A binder for this site has a mixed chemical problem to solve. The target, an archaeal aminoglycoside phosphotransferase domain-containing protein, presents aromatic rings and aliphatic side chains right beside charged groups and exposed backbone. Covering the greasy parts risks burying polar atoms that then need new partners. We start from a helical minibinder of 93 residues. Every structure and every change in binding here is a computer prediction, not an experimental observation.

The target sequence: MLNDNRETILEAQRIMARLRLQIRKVRPKLVLTHGDANLANFMKDKQDRLYLTDWGDAGLGPAERDLFHFSGNQLGTFLKHYTRIRKDVEVSTPTFAFYYYRWALQEISDYSTRTFYLNRTVAEKRHSWEELKRWVPVINHTIPCLRT

The starting binder: SMPSPQQHMLEKKMRRLLEEAAERSGASEEELEEAIEEASRIIRTAFAGRPDRAIEMLRRAIRAIGDRNRPIREVFDILLRILRVIKDVFYGQ

Structure prediction before any mutation:
């Protein structure tokens, strides 16, 4: 299973390295980023006040470090509103793609580690194995989309 | 089909919080798997375009747990706070 997709993972790593070099040449504007700004880290309390939690990865980076989490059907709408507010930030496809690939490879690495090295129970290992199997197709699908 | 990055990260977060809560409360593996499956059903319902139904399912789950397992109930309370954001972001109410 993992060996069947090793070449796809290696290709994704090569693309990510190329994108990193492109980002260095562009020298993007650095802003404060949360580093893990998916919606699971946003909460509303009973008074409808909005909170952003889990700042452990906060640091300076290109805006796309936080924006890639909004990949999918909502991306166009999100970017429309984002760029209206942050007119000083130009969102770039190579930077967005880099952080998406980085995230996908981090997920594969985490589940691979948990499958083979960290989890203590058969159930935990089985869950990690099932997640690993789900993630390899994501990389295959993403690679063609980013090349266009 | 593959879940969106947002759905995936929420499912991952809830599983880990439930695992921690079950450890603190001494819940059985069966109790933990039931809670994980309930959370997964609620999350999938929200991302399938039915956030109000998902919130209803979640409130029912919180009531059913009551005080019998406060650590697990607290995880479902966290999910409720998150789903209120997701409803606003994806469904514009």
């Amino acid at each position: 299973m993992l060996n069947d997709n090793r070449e796809t993972i290696l290709e994704a790593q090569r693309i990510m390295a190329r994108l990193r070099l492109q980002i260095r040449k562009v020298r993007p504007k650095l802003v404060l980023t949360h580093g893990d700004a998916n919606l699971a880290n946003f909460m509303k309390d009973k008074q409808d006040r909005l909170y952003l939690t889990d700042w452990g990865d906060a640091g300076l980076g290109p805006a796309e470090r936080d924006l890639f989490h909004f990949s999918g059907n909502q991306l166009g709408t999100f970017l429309k509103h984002y760029t209206r507010i942050r007119k000083d930030v130009e969102v770039s496809t190579p930077t967005f793609a880099f952080y998406y690939y980085r995230w996908a490879l981090q997920e594969i690495s985490d589940y691979s580690t948990r499958t083979f090295y960290l989890n203590r129970t058969v159930a935990e290992k089985r869950h990690s194995w099932e997640e690993l199997k789900r993630w390899v197709p994501v990389i295959n699908h993403t690679i063609p989309c980013l090349r266009t | 089909s593959m879940p969106s990055p947002q759905q995936h990260m929420l499912e991952k977060k809830m599983r880990r919080l439930l695992e921690e809560a079950a450890e603190r409360s001494g819940a059985s593996e069966e109790e933990l798997e039931e809670a994980i499956e309930e959370a997964s059903r609620i999350i999938r319902t929200a991302f399938a375009g039915r956030p109000d139904r998902a919130i209803e399912m979640l409130r029912r789950a919180i009531r059913a747990i009551g005080d019998r397992n406060r650590p697990i109930r607290e995880v479902f309370d966290i999910l409720l706070r998150i789903l209120r954001v997701i409803k606003d972001v994806f469904y514009g109410q």

The binder reaches the target mainly through its N-terminal loop and its first and fourth helices. Each round makes one or more replacements in the current lead, the best design so far.

We begin with Met2Glu, His8Val, Lys13His and Arg81Gln, and predicted affinity is far lower. In the starting design, binder His8 hydrogen-bonds to the target's Glu107 and Trp135, which valine cannot do. Met2 lies against target Arg134 and Val138, Lys13 bonds to target Ala40 and Asn41, and Arg81 rests on target Met43 and Lys44. The variant has no reliable bound structure, so we cannot say which change matters.

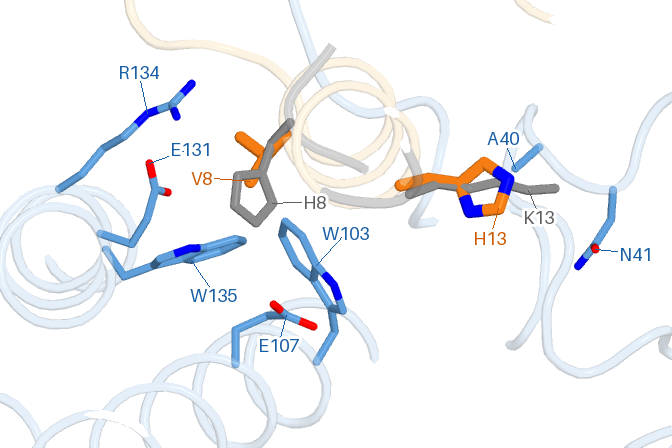
His8Val and Lys13His near target Ala40, Glu107 and Trp135, with old side chains in gray, new ones in orange and target residues in blue. Throughout, dashed lines are the polar contacts of just the one model drawn; some don't hold up in repeat predictions, and the text doesn't count them.

Next, Met9Ile alone outperforms the starting design in silico and becomes the current lead. Methionine at this first-helix position touches the target's Asn38 and Trp103, while isoleucine touches just Asn38. The contacts do not explain the gain, although a less flexible side chain may cost less to hold in place.

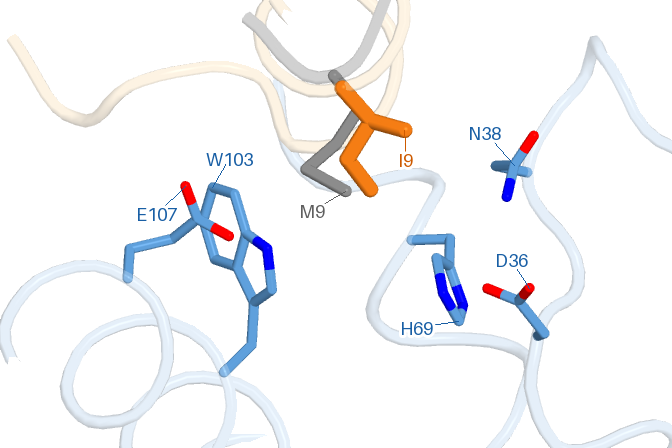
Met9Ile with target Asn38 and Trp103.

With Pro3Ile, Gln6Leu, Phe90Leu and Tyr91Asp, predicted affinity is lower. Leucine at binder position 6 adds contact with target Phe70, but lacks the amide that bonded to the backbone of target Ala37 and Leu39. Ile3 keeps proline's contacts, Leu90 lets go of target Leu39 and Phe70, and Asp91 finds no lasting partner. Unpaired backbone groups are one plausible cost.

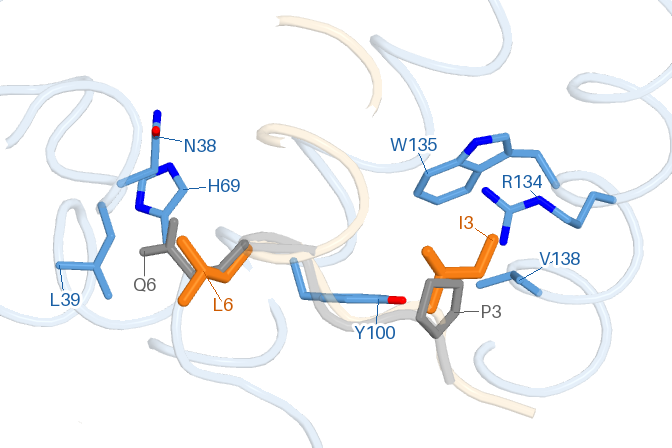
Gln6Leu and Pro3Ile with target Leu39, His69, Tyr100 and Trp135.

Pro5Ile with Lys12Tyr underperforms badly in silico. In the current lead, Pro5 nestles among the target's Phe68, His69, Ser71, Tyr100 and Trp103, and Lys12 forms salt bridges with target Glu107 and Asp110. The variant cannot be placed with confidence; either the altered shape or the missing charge could be responsible.

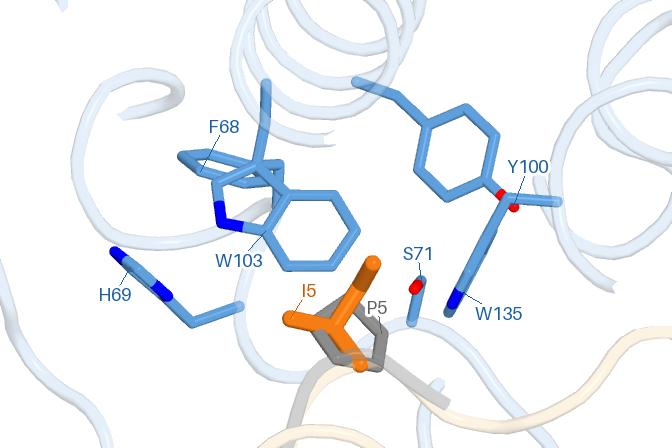
Pro5Ile with target Phe68, His69, Tyr100 and Trp103.

The round combining Gln6Glu, Arg15Glu, Glu19Gln and Phe90Trp gives a much lower predicted affinity, with no trustworthy structure. Charged glutamate cannot donate hydrogen bonds to the target backbone as Gln6 can. The variant also removes the arginine lying on target His127 and enlarges the ring beside target Leu39. Any benefit from removing Glu19's charge near target Glu124 is hidden.

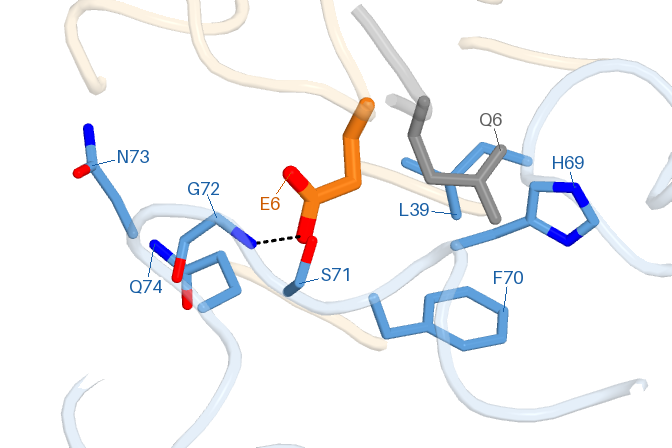
Gln6Glu with target Leu39, His69 and Phe70.

Pro3Asp, Pro5His, Lys12Ile and Phe90Gln together underperform the current lead in silico. The binder shifts. His5 hydrogen-bonds to target His69, but loses proline's contact with target Phe68 and Ser71. Asp3 and Gln90 have no stable partners, and Ile12 cannot form salt bridges. The losses are too widespread to blame on one replacement.

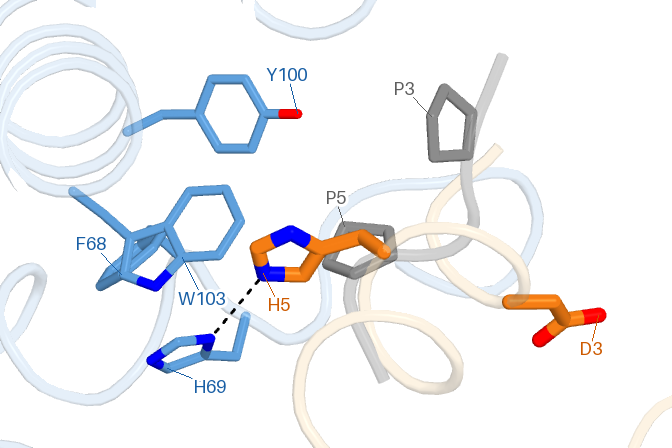
Pro5His and Pro3Asp with target Phe68, His69, Tyr100 and Trp103, the old binder overlaid on the new pose.

Phe47Ile, in the binder's second helix, leaves predicted affinity essentially unchanged. Phenylalanine rests on target Leu39, whereas isoleucine only grazes it, which suggests that this contact contributes little. The current lead keeps Phe47.

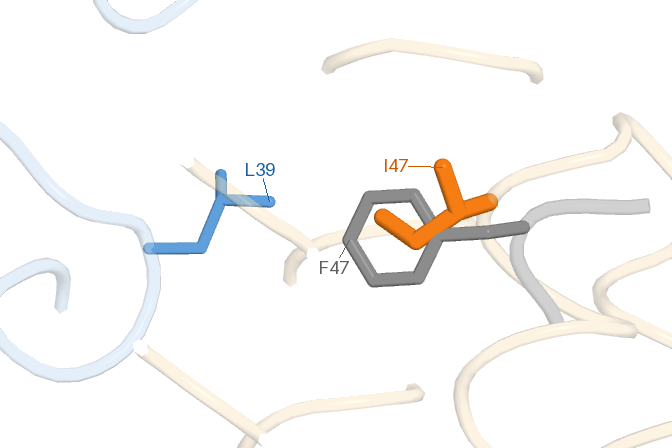
Phe47Ile with target Leu39.

Now take Gln6Asn and Phe90Leu: predicted affinity is higher, and both are carried forward. Asparagine retains an amide on a shorter arm, and bonds to the backbone of target Leu39 and His69. Leu90 this time keeps phenylalanine's contacts with target Leu39, Phe70 and Gln74. Elsewhere, binder Ser4 gains a bond to the backbone of target Ser71, and binder Val89 reaches target Phe70. The smaller residues may let the binder settle better, but neither can claim the credit alone.

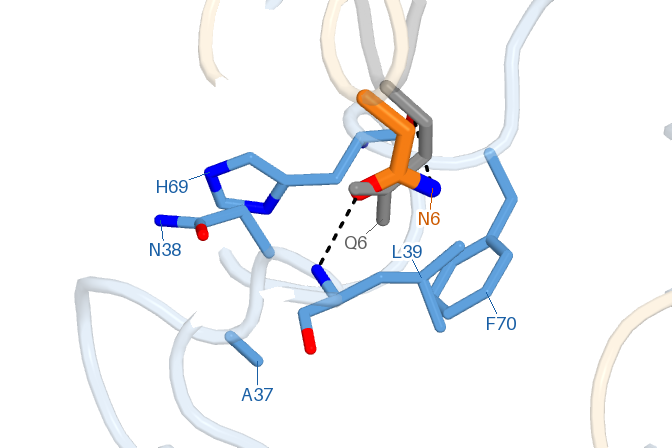
Gln6Asn with target Ala37, Leu39 and His69.

The variant with Pro3Lys, Glu19Val, Arg81Glu and Ile86Met underperforms in silico. Pro3 lies against the target's Trp135 and Val138 and makes a backbone hydrogen bond to target Tyr100. Lysine gives all this up and brings a positive charge near target Arg134. Glu81 loses arginine's bond to the backbone of target Phe42. These costs may outweigh Met86's closer contact with target Leu39 and the removal of Glu19's charge.

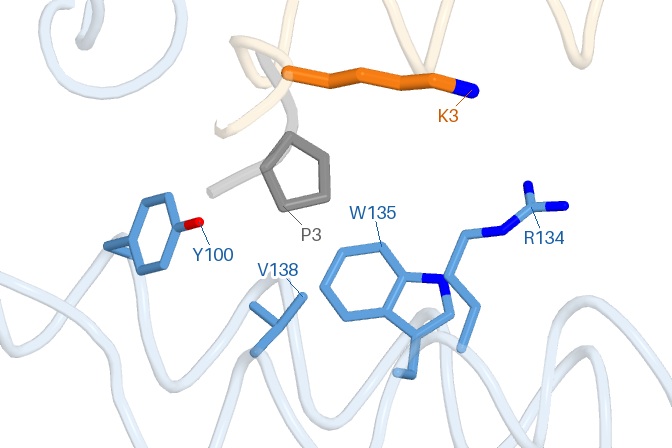
Pro3Lys with target Tyr100, Arg134, Trp135 and Val138.

Pro5Tyr, on its own, sends predicted affinity sharply lower. Tyrosine hydrogen-bonds to target His69 and still touches target Trp103, but loses target Phe68, Ser71 and Tyr100. The binder moves, and its Leu-free N-terminal loop, at Met2 and Pro3, comes away from target Tyr100. The likely reading is that this pocket suits proline's compact ring, which also sits comfortably at the start of a helix.

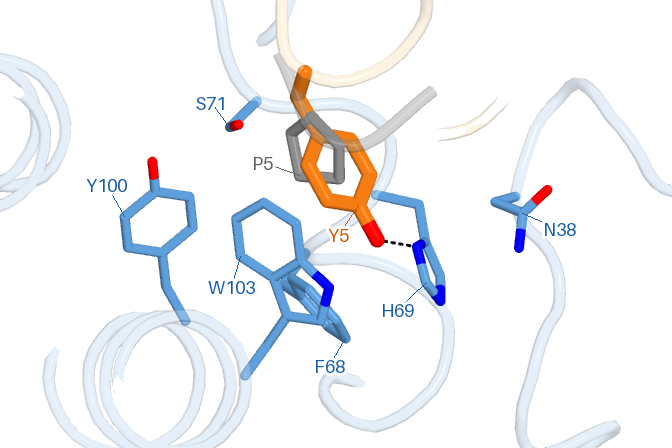
Pro5Tyr with target Phe68, His69, Ser71, Tyr100 and Trp103.

Met2Leu, Arg70Pro, Ile82His and Val85Ile outperform the current lead in silico, and all four stay. On the fourth helix, Ile85 adds target Met43 to valine's contacts with target Phe42, Lys44 and Leu50, so its extra carbon may fill that patch better. His82 touches target Ala40 as isoleucine did. Leu2 keeps target Tyr100 but gives up target His141 through Ile143, and binder position 70 has no regular contact before or after. We cannot apportion the gain.

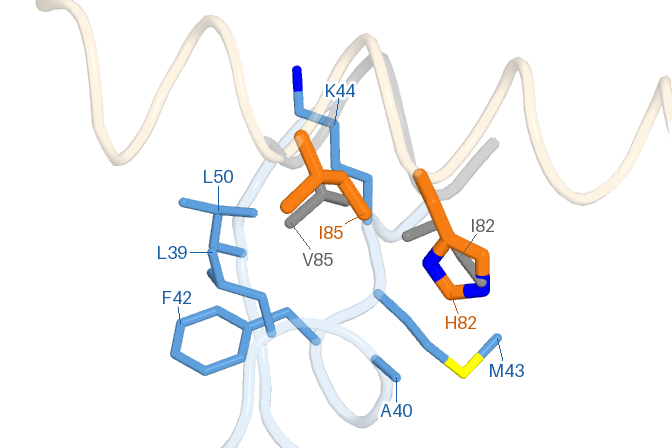
Val85Ile and Ile82His with target Ala40, Phe42, Met43, Lys44 and Leu50.

For Pro5Gln with Asp88Trp, predicted affinity is far lower. Gln5 bonds to target His69 but loses target Ser71 and Tyr100, echoing tyrosine. Trp88 trades a salt bridge with target Lys44 for contact with target Leu50. Both changes could contribute.

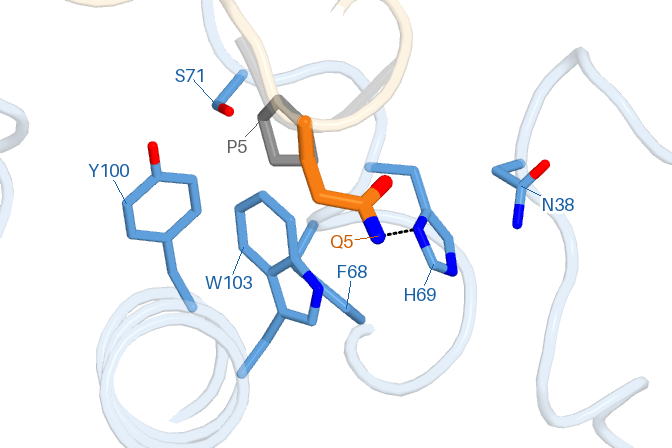
Pro5Gln with target Phe68, His69, Ser71, Tyr100 and Trp103.

Pro3Lys paired with Pro5Tyr underperforms by a wide margin in silico. No dependable complex emerges. Both prolines lay against the target's aromatic residues, and the result fits the earlier cost of Pro5Tyr alone.

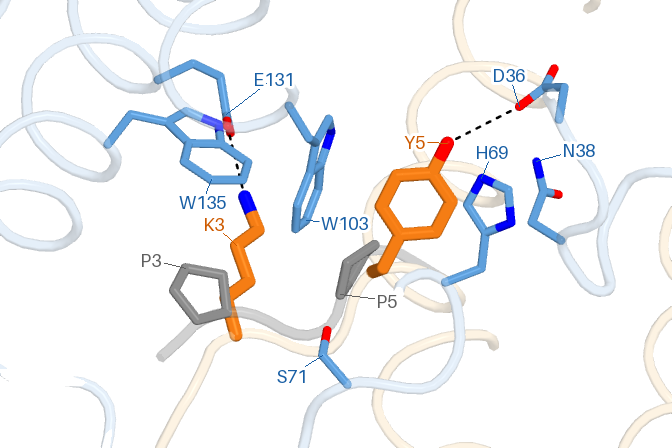
Pro5Tyr and Pro3Lys with target His69, Trp103 and Trp135.

Then come Lys12Gln, Ile86Pro, Val89Asn and Tyr91Lys, with a much lower predicted affinity. Gln12 swaps the salt bridges for a hydrogen bond to target His127. Pro86 touches target Leu39, but proline within a helix tends to distort it. Asn89 leaves target Leu39, Lys91 leaves target Gln74, and the unchanged binder Leu90 loses target Leu39 and Phe70. The end of the fourth helix seems to lose its hydrophobic footing.

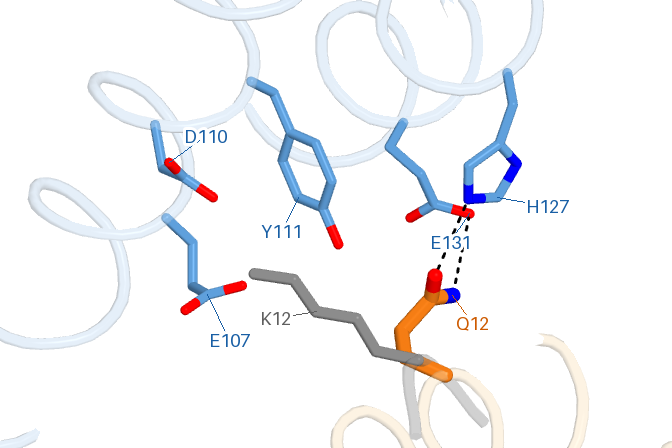
Lys12Gln with target Glu107, Asp110 and His127.

Ile9Gly with Lys12Asn performs about level with the current lead in silico and is not adopted. Glycine loses target Trp103 and only brushes target Asn38 and Ala40. Asn12 replaces the salt bridges with a hydrogen bond to target Tyr111. New bonds from binder Pro5's backbone to target Asn38, and from binder Lys13 to target Ala40's backbone, may compensate. So neither bulk at position 9 nor charge at 12 looks indispensable.

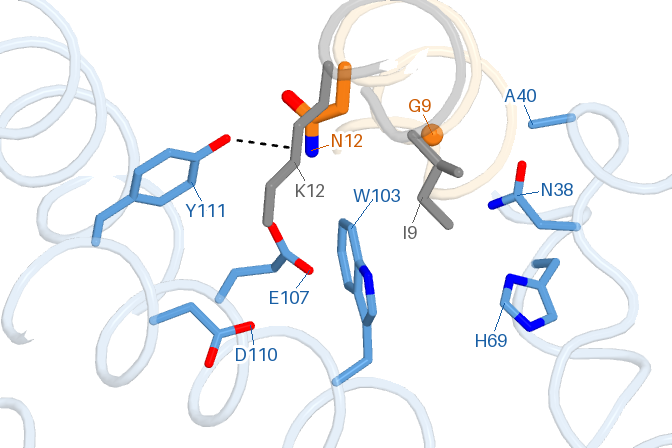
Lys12Asn and Ile9Gly with target Asn38, Glu107, Asp110 and Tyr111.

The best design overall carries Met2Leu, Gln6Asn, Met9Ile, Arg70Pro, Ile82His, Val85Ile and Phe90Leu. Its predicted affinity is far higher than the starting design's, and its interface is modelled with confidence.

The final binder: SLPSPNQHILEKKMRRLLEEAAERSGASEEELEEAIEEASRIIRTAFAGRPDRAIEMLRRAIRAIGDRNPPIREVFDILLRHLRIIKDVLYGQ

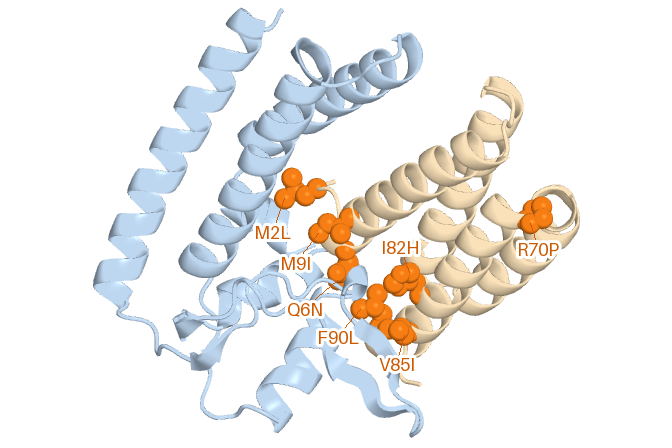
The final complex, with the target in pale blue, the binder in pale orange and side chains that differ from the start as orange spheres.

So what does this target want? Most clearly, the predictions favor proline at binder position 5, in the pocket lined by target Phe68, His69, Tyr100 and Trp103. Every variant with something larger there underperforms in silico, even with a new hydrogen bond. On evidence from combined replacements, they also favor proline at 3, a neutral amide at 6 facing the target backbone, and histidine at 8 beside target Glu107. Isoleucine is preferred to methionine at 9. Lysine at 12 complements the target's acids but appears negotiable, as does the ring at 47.

On the fourth helix, the predictions favor aliphatic side chains at 85, 89 and 90, against the surface formed by target Leu39, Phe42, Met43, Leu50 and Phe70, with aspartate at 88 paired to target Lys44. They point away from charge at 3 or 6, polar residues at 89 or 90, proline at 86 and, above all, extra bulk at 5.